# Minibinder design against ribose 5-phosphate isomerase B

The target is ribose 5-phosphate isomerase B from Gammaproteobacteria.

Target sequence: MKIAIGNDHTGVELKHYLIAQLEALGHTVVNVGTNDATRTHSAIYATAVAGLINQGDVDLGILICGTGVGMSICANKFNGVRAVMGANLYTVKQSKEHNDTNVLTLGALTTEKAIAKQLVTTWLDAEFDGTETRRYRLDLISEIEEQQHSKEEIYS

Starting binder: MKTYTEKNFEMAKIISKRTGIEENTVFAYVMLYAFLKNGSFKLDYKDEENIKKVIEFIKKYNQ

Structure prediction before any mutation:
Amino acid sequence: MKIAIGNDHTGVELKHYLIAQLEALGHTVVNVGTNDATRTHSAIYATAVAGLINQGDVDLGILICGTGVGMSICANKFNGVRAVMGANLYTVKQSKEHNDTNVLTLGALTTEKAIAKQLVTTWLDAEFDGTETRRYRLDLISEIEEQQHSKEEIYS
Amino acid sequence: MKTYTEKNFEMAKIISKRTGIEENTVFAYVMLYAFLKNGSFKLDYKDEENIKKVIEFIKKYNQ
């Protein structure tokens, strides 16, 4: 798969580790995160990854900051992005199977490299189950997204 | 044939060379500017000058 990775200054080492692991598994990785430890803002890299997903230039995204929280919040502001925090193996697997998540967020300060690899590989290996009920629920999320954006047209 | 993303990566390389700002940081600003349609966002005090430089070059390249 083609995977975009973005990160703030806390995630540089974890990003390079995950890139090496993903390439060894045969994935193509697009590095759009910062490559040095100079303090930056997670939201600009979340925007870059979300943009790549929305343009269809990558299949999935990974976003790394200190805890993964800020990355998840920002990524989920973009239509068509369904981001999950990498809290545990059960949650990341279910996020793909039930919600067809396309962005995984990770905390560089809270997640060891080996555990981060397990979270990523579990998430990548999981597939959306495609049942009618789960598809309907995704369509409802998409409808909510569309209505939130058309709000500005209503009030202008 | 170049995709929208390939064009934005190429723009980021050119702007990075001219401004001295790290390439992926420039790319992030290019994508943010495109998303926000004219970059009407604010950054913290330390990054404001860098984003102004990137926006100026984006406008120049779109002429």

All structures and binding effects described here are computed, and none has been tested experimentally.

## 1. T5R+T25F+A28Y

Binder Thr5 touches target Leu52 and hydrogen-bonds to Asp57. On binder helix 2, Thr25 hydrogen-bonds to target Tyr45, and Ala28 sits against target Ile44 and Tyr45. The mutant is predicted to destabilize the complex, and no reliable binding mode emerges. Tyrosine may be too bulky to replace alanine, though the other substitutions could contribute.

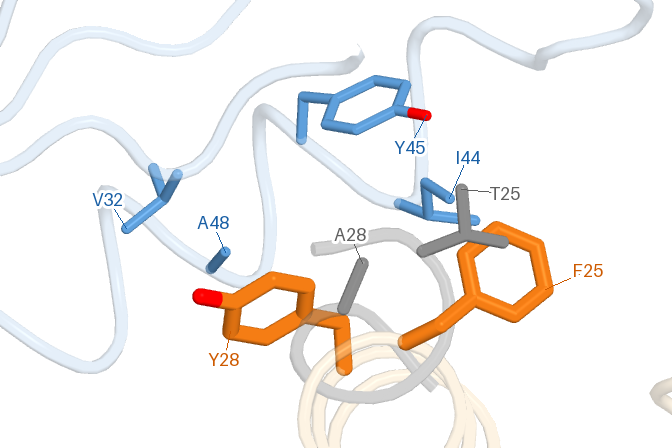
A28Y and T25F, with old side chains gray, new ones orange, and target Val32, Ile44, Tyr45 and Ala48 blue. In every panel, a dashed line is a polar contact in that particular model; a bond that most other predictions lack is treated as absent in the text.

## 2. A28R+Y29F+L43M

Binder Ala28 and Tyr29 both rest on target Ile44, while binder Leu43 lies in a loop without lasting target contact. Predicted binding is reduced, and the binder's placement becomes uncertain. A long, charged arginine plausibly fits poorly against the hydrophobic surface that accepts alanine's methyl group.

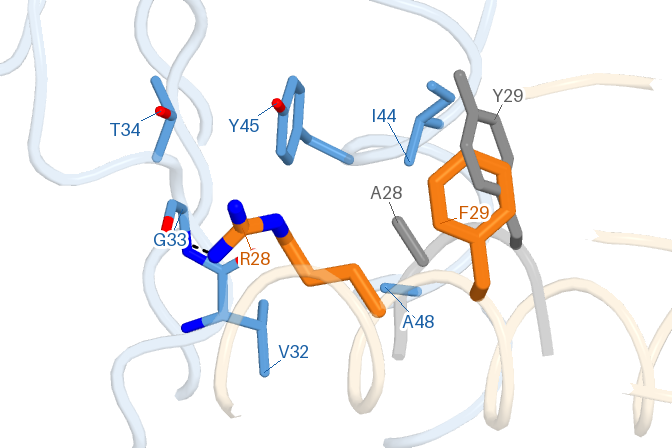
A28R and Y29F near target Ile44, Tyr45 and Ala48.

## 3. T5H+F35W+D47L

Binder Thr5 and Asp47 hydrogen-bond to target Asp57 and His41, respectively, and binder Phe35 meets target Phe78. Predicted binding is essentially unchanged, so the starting design remains the running best. Both hydrogen bonds disappear, but His5 still touches target Leu52, and Trp35 reaches target Thr47 as well as Phe78. The added packing may offset the losses.

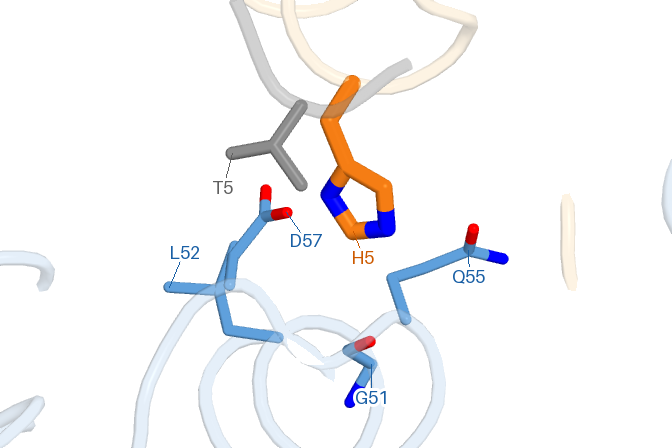
T5H beside target Leu52, Gln55 and Asp57.

## 4. E22Q+F27V+A28L

Binder Glu22 grazes the target's Thr34–Asp36 loop, Phe27 covers target Val32 and Ala48, and Ala28 faces target Ile44 and Tyr45. These substitutions are predicted to diminish binding. The mutant cannot be placed reliably, but leucine could crowd the target helix while valine leaves a gap where the ring was.

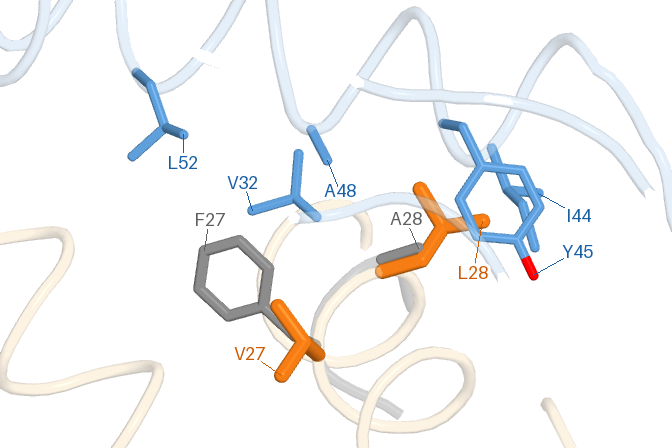
A28L and F27V, overlaid on the earlier pose, with target Val32, Ile44, Tyr45 and Ala48.

## 5. F27Y+A28E+L32R

Binder Phe27, Ala28 and Leu32 form a nonpolar patch, touching target Ala48, Ile44 and Thr47, respectively. The combination is predicted to destabilize the complex. Its geometry is unresolved, but burying a hydroxyl and two charges in this patch would probably carry a desolvation cost.

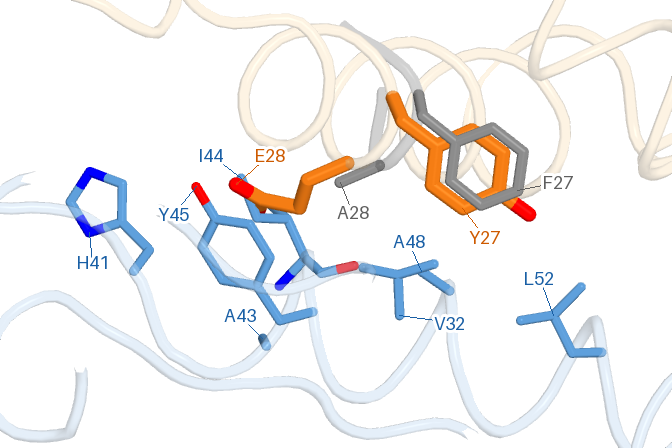
A28E and F27Y, overlaid on the earlier pose, with target Val32, Ile44, Tyr45 and Ala48.

## 6. A28Q+L32K+L43F

Binder Ala28 and Leu32 lie along target Ile44, Tyr45 and Thr47, whereas binder Leu43 has no regular target partner. Predicted binding is reduced, with no dependable model of the complex. Five different replacements for Ala28 now share this result, suggesting a need for a small side chain, although none is tested alone.

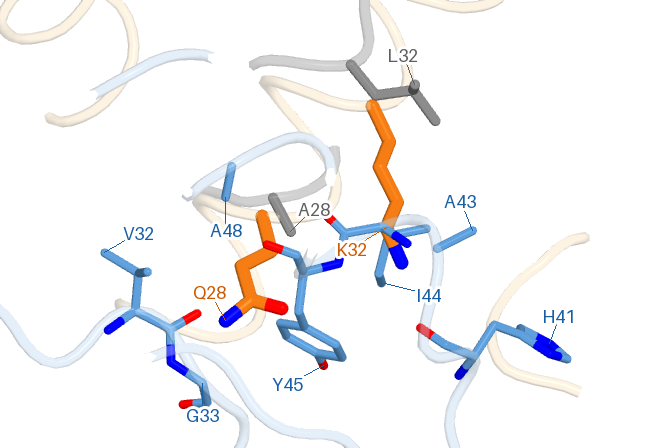
A28Q and L32K, overlaid on the earlier pose, with target His41, Ile44 and Tyr45.

## 7. N24S

Binder Asn24, early in helix 2, hydrogen-bonds to the target backbone at Asn31 and Gly33 and touches Val32. Serine is predicted to diminish binding and leaves the binder's position unclear. It may be too short to reproduce either the amide's backbone bonds or its packing.

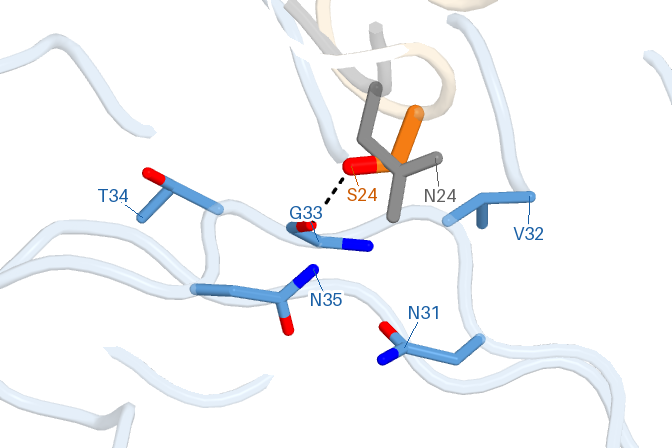
N24S beside target Asn31, Val32 and Gly33.

## 8. N24L+T25L+F35L

Leucines replace binder Asn24, which bonds to the target backbone, Thr25, which bonds to target Tyr45, and Phe35, which touches target Phe78. Predicted binding is about unchanged, and the running best stays. There is no trustworthy structure to explain this. Leucine cannot make those side-chain hydrogen bonds, so nonpolar packing may compensate in a way serine cannot.

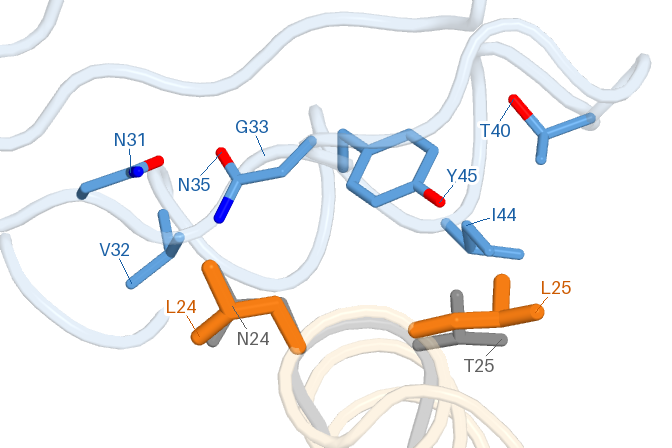
N24L and T25L with target Asn31, Val32, Gly33 and Tyr45.

## 9. N38Q

Binder Asn38, late in helix 2, makes no persistent contact with the target. Lengthening it by one methylene is predicted to stabilize the complex greatly, and this mutant becomes the running best.

Gln38 has no stable target partner either. Elsewhere, binder Phe41 settles on target Gly51, binder Thr5 gains a hydrogen bond to target Gln55 as binder Tyr4 withdraws from it, and the backbone of binder Tyr61 bonds to target His41. The effect appears indirect, perhaps through repositioning of the loop carrying Phe41.

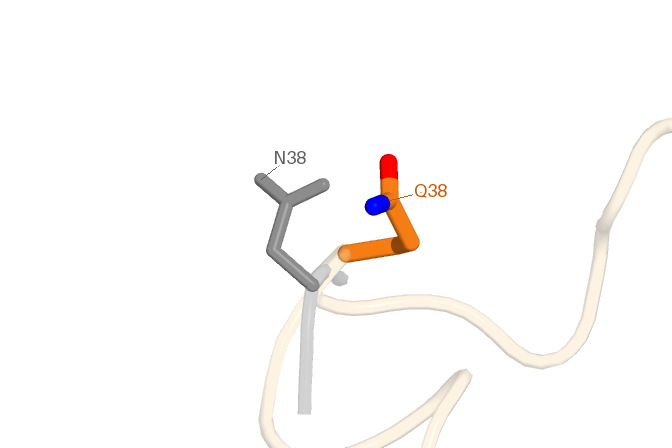
N38Q, with the old binder overlaid on the new pose and no target residue close enough to draw.

## 10. F35V

Binder Phe35 leans from helix 2 onto target Phe78. With valine here, predicted binding is sharply reduced. Val35 touches target Thr47 and Phe78, but the contacts gained with N38Q vanish. Tryptophan and leucine were tolerated in earlier combinations, so valine may be too short, or its β-branching may disturb the helix.

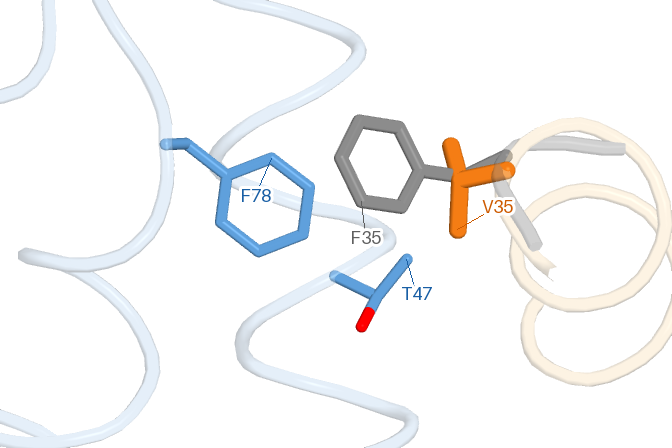
F35V with target Thr47 and Phe78.

## 11. Y4L+E22R+L32V

In the running best, binder Tyr4 only brushes target Gln55, Glu22 hydrogen-bonds to target Asn35, and Leu32 contacts target Thr47. The mutant is predicted to destabilize the complex severely and has no well-defined placement. Arginine cannot replace glutamate as a hydrogen-bond acceptor, and valine has less reach than leucine. Either could matter.

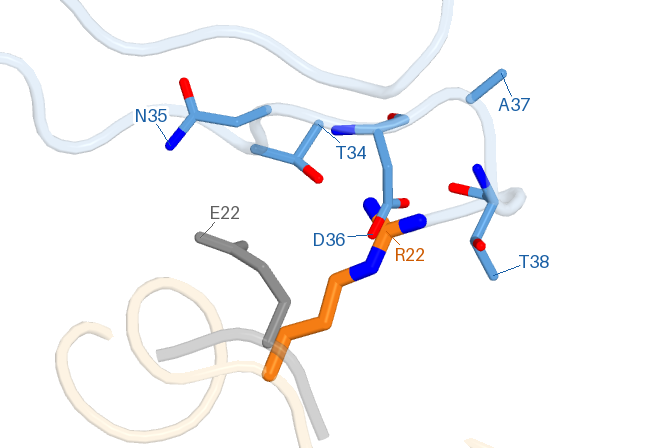
E22R, overlaid on the earlier pose, near target Thr34, Asn35 and Asp36.

## 12. Y29W+K46E+D47N

Binder Tyr29 lies against target Ile44, while binder loop residues Lys46 and Asp47 have no sustained target contact in the running best. The substitutions are predicted to boost binding, and all three are carried forward.

Trp29 spans target His41 and Ile44, although binder Tyr61 loses its backbone bond to that histidine. Glu46 and Asn47 stay off the interface. The broader indole ring is a plausible source of the gain, but its effect is not isolated.

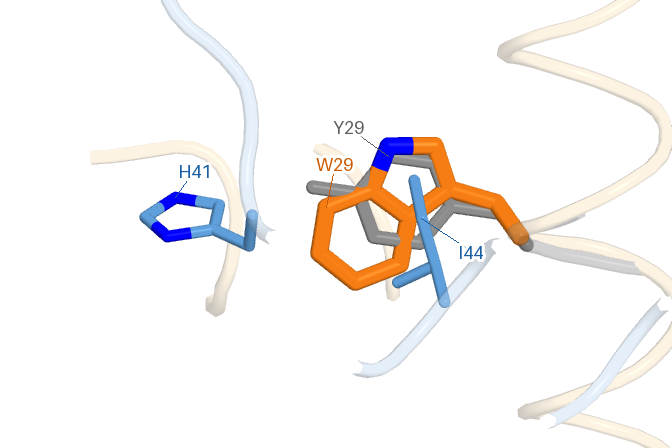
Y29W with target His41 and Ile44.

## 13. I14K+V54A+I55E

Binder Ile14 in helix 1 and Val54 and Ile55 in helix 3 do not consistently touch the target. Predicted binding is reduced. The new side chains also stay clear, while binder Thr25 loses a hydrogen bond to target Thr34 and the backbone of binder Gln63 gains one to target His41. These shifts do not readily explain the result, which might reflect altered packing within the binder.

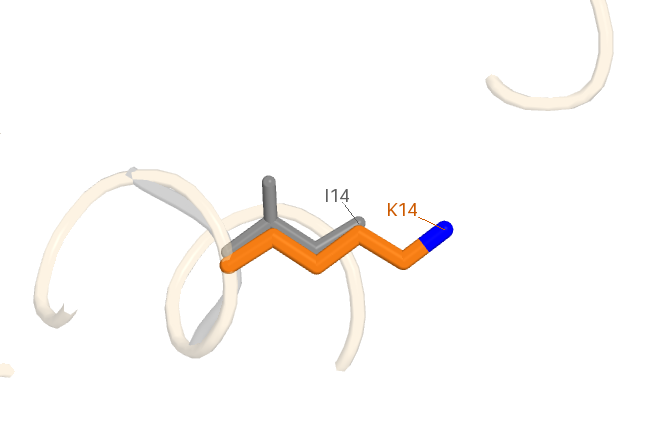
I14K, with no target residue close enough to draw.

## 14. M31I

Binder Met31, midway along helix 2, lies over target Ala48 and Gly51. Isoleucine is predicted to diminish binding substantially. Ile31 contacts target Thr47 and Ala48 but no longer Gly51, and binder Phe41 picks up target Asn54. Flexible, unbranched methionine probably follows the shallow surface over alanine and glycine better than a shorter, β-branched residue can.

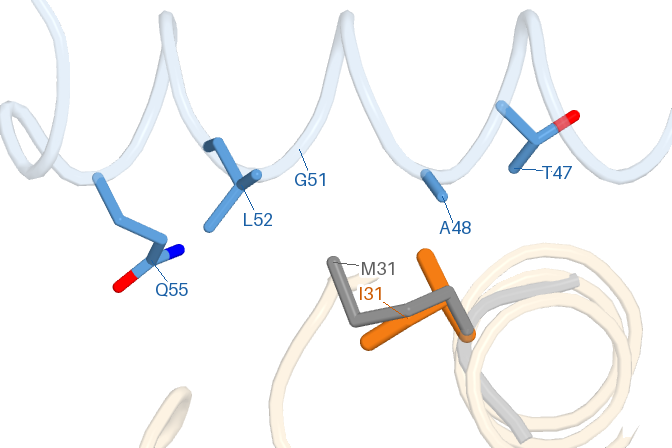
M31I against target Thr47, Ala48 and Gly51.

## 15. T25Y+M31V+Y61N

Binder Thr25 hydrogen-bonds to target Thr34 and Tyr45, Met31 covers target Ala48 and Gly51, and Tyr61 skims target His41. Predicted binding is greatly reduced.

Tyr25 trades those hydrogen bonds for contact with target Ile44, and Val31 shifts from target Gly51 to Thr47, as isoleucine does. The binder also loses its hydrogen bonds to target Asn35 and Gln55. β-branching at position 31 is again a likely contributor.

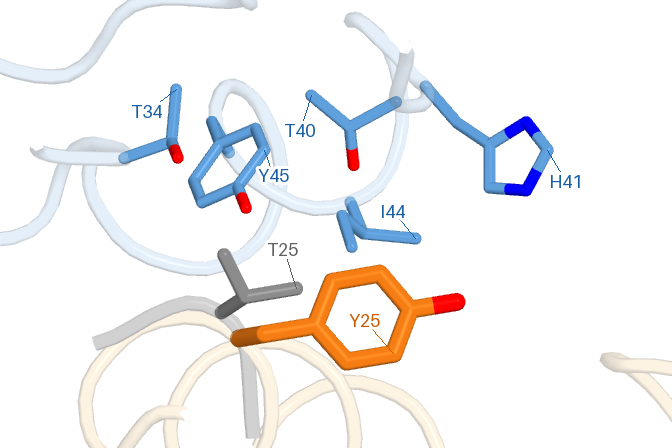
T25Y among target Thr34, His41, Ile44 and Tyr45.

## 16. N8A+I14K+V54A

Binder Asn8 and Ile14 in helix 1 and Val54 in helix 3 all lack regular target contacts. Predicted binding is improved, making this mutant the running best.

None of the new residues engages the target, but binder Phe9 now meets target Val32, and binder Phe41 reaches target Thr47. Less favorably, binder Glu22 approaches the like-charged target Asp36, and binder Thr25 loses its bond to target Thr34. Mutant 13 shares I14K+V54A, so the difference lies in adding N8A, keeping Ile55, or both. Alanine may steady helix 1, while isoleucine may support the fold.

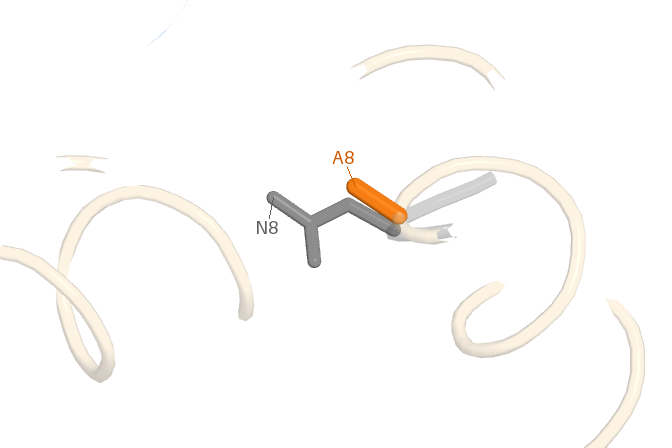
N8A, with no target residue close enough to draw.

## What the predictions favor

The overall best design is mutant 16, which carries N8A+I14K+Y29W+N38Q+K46E+D47N+V54A. Its interface is confidently modeled, and predicted binding is greatly improved over the start.

Final binder: MKTYTEKAFEMAKKISKRTGIEENTVFAWVMLYAFLKQGSFKLDYENEENIKKAIEFIKKYNQ

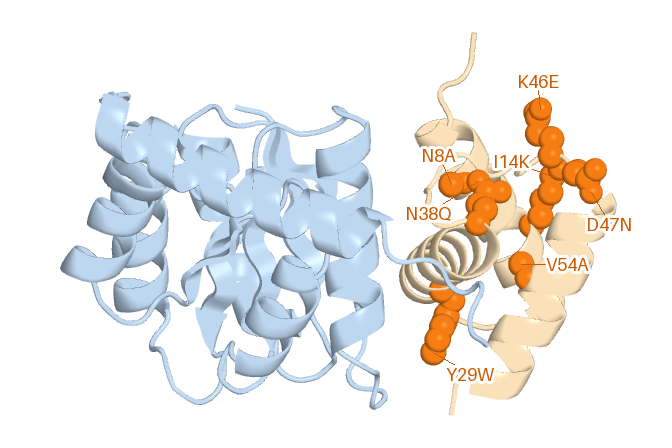
The final complex, with the target pale blue, the binder pale orange and side chains that differ from the start as orange spheres.

The predictions favor a largely nonpolar face on binder helix 2: Phe27 over target Val32 and Ala48, small Ala28 against target Ile44 and Tyr45, unbranched Met31 over target Ala48 and Gly51, and Leu32 on target Thr47. Aromatic rings suit binder position 29, beside target His41 and Ile44, and position 35, beside target Phe78. Binder Phe9 and Phe41 extend this surface, and Gln38 appears to help indirectly.

Around that face, hydrogen-bonding side chains are favored: binder Thr5 to target Gln55 and Asp57, Glu22 to target Thr34 and Asn35, Asn24 to the target backbone, and Thr25 to target Tyr45.

The clearest substitutions to avoid are N24S, M31I and F35V, each predicted to diminish binding alone. Combined mutants also argue, less directly, against enlarging binder Ala28 or placing charges in the nonpolar face.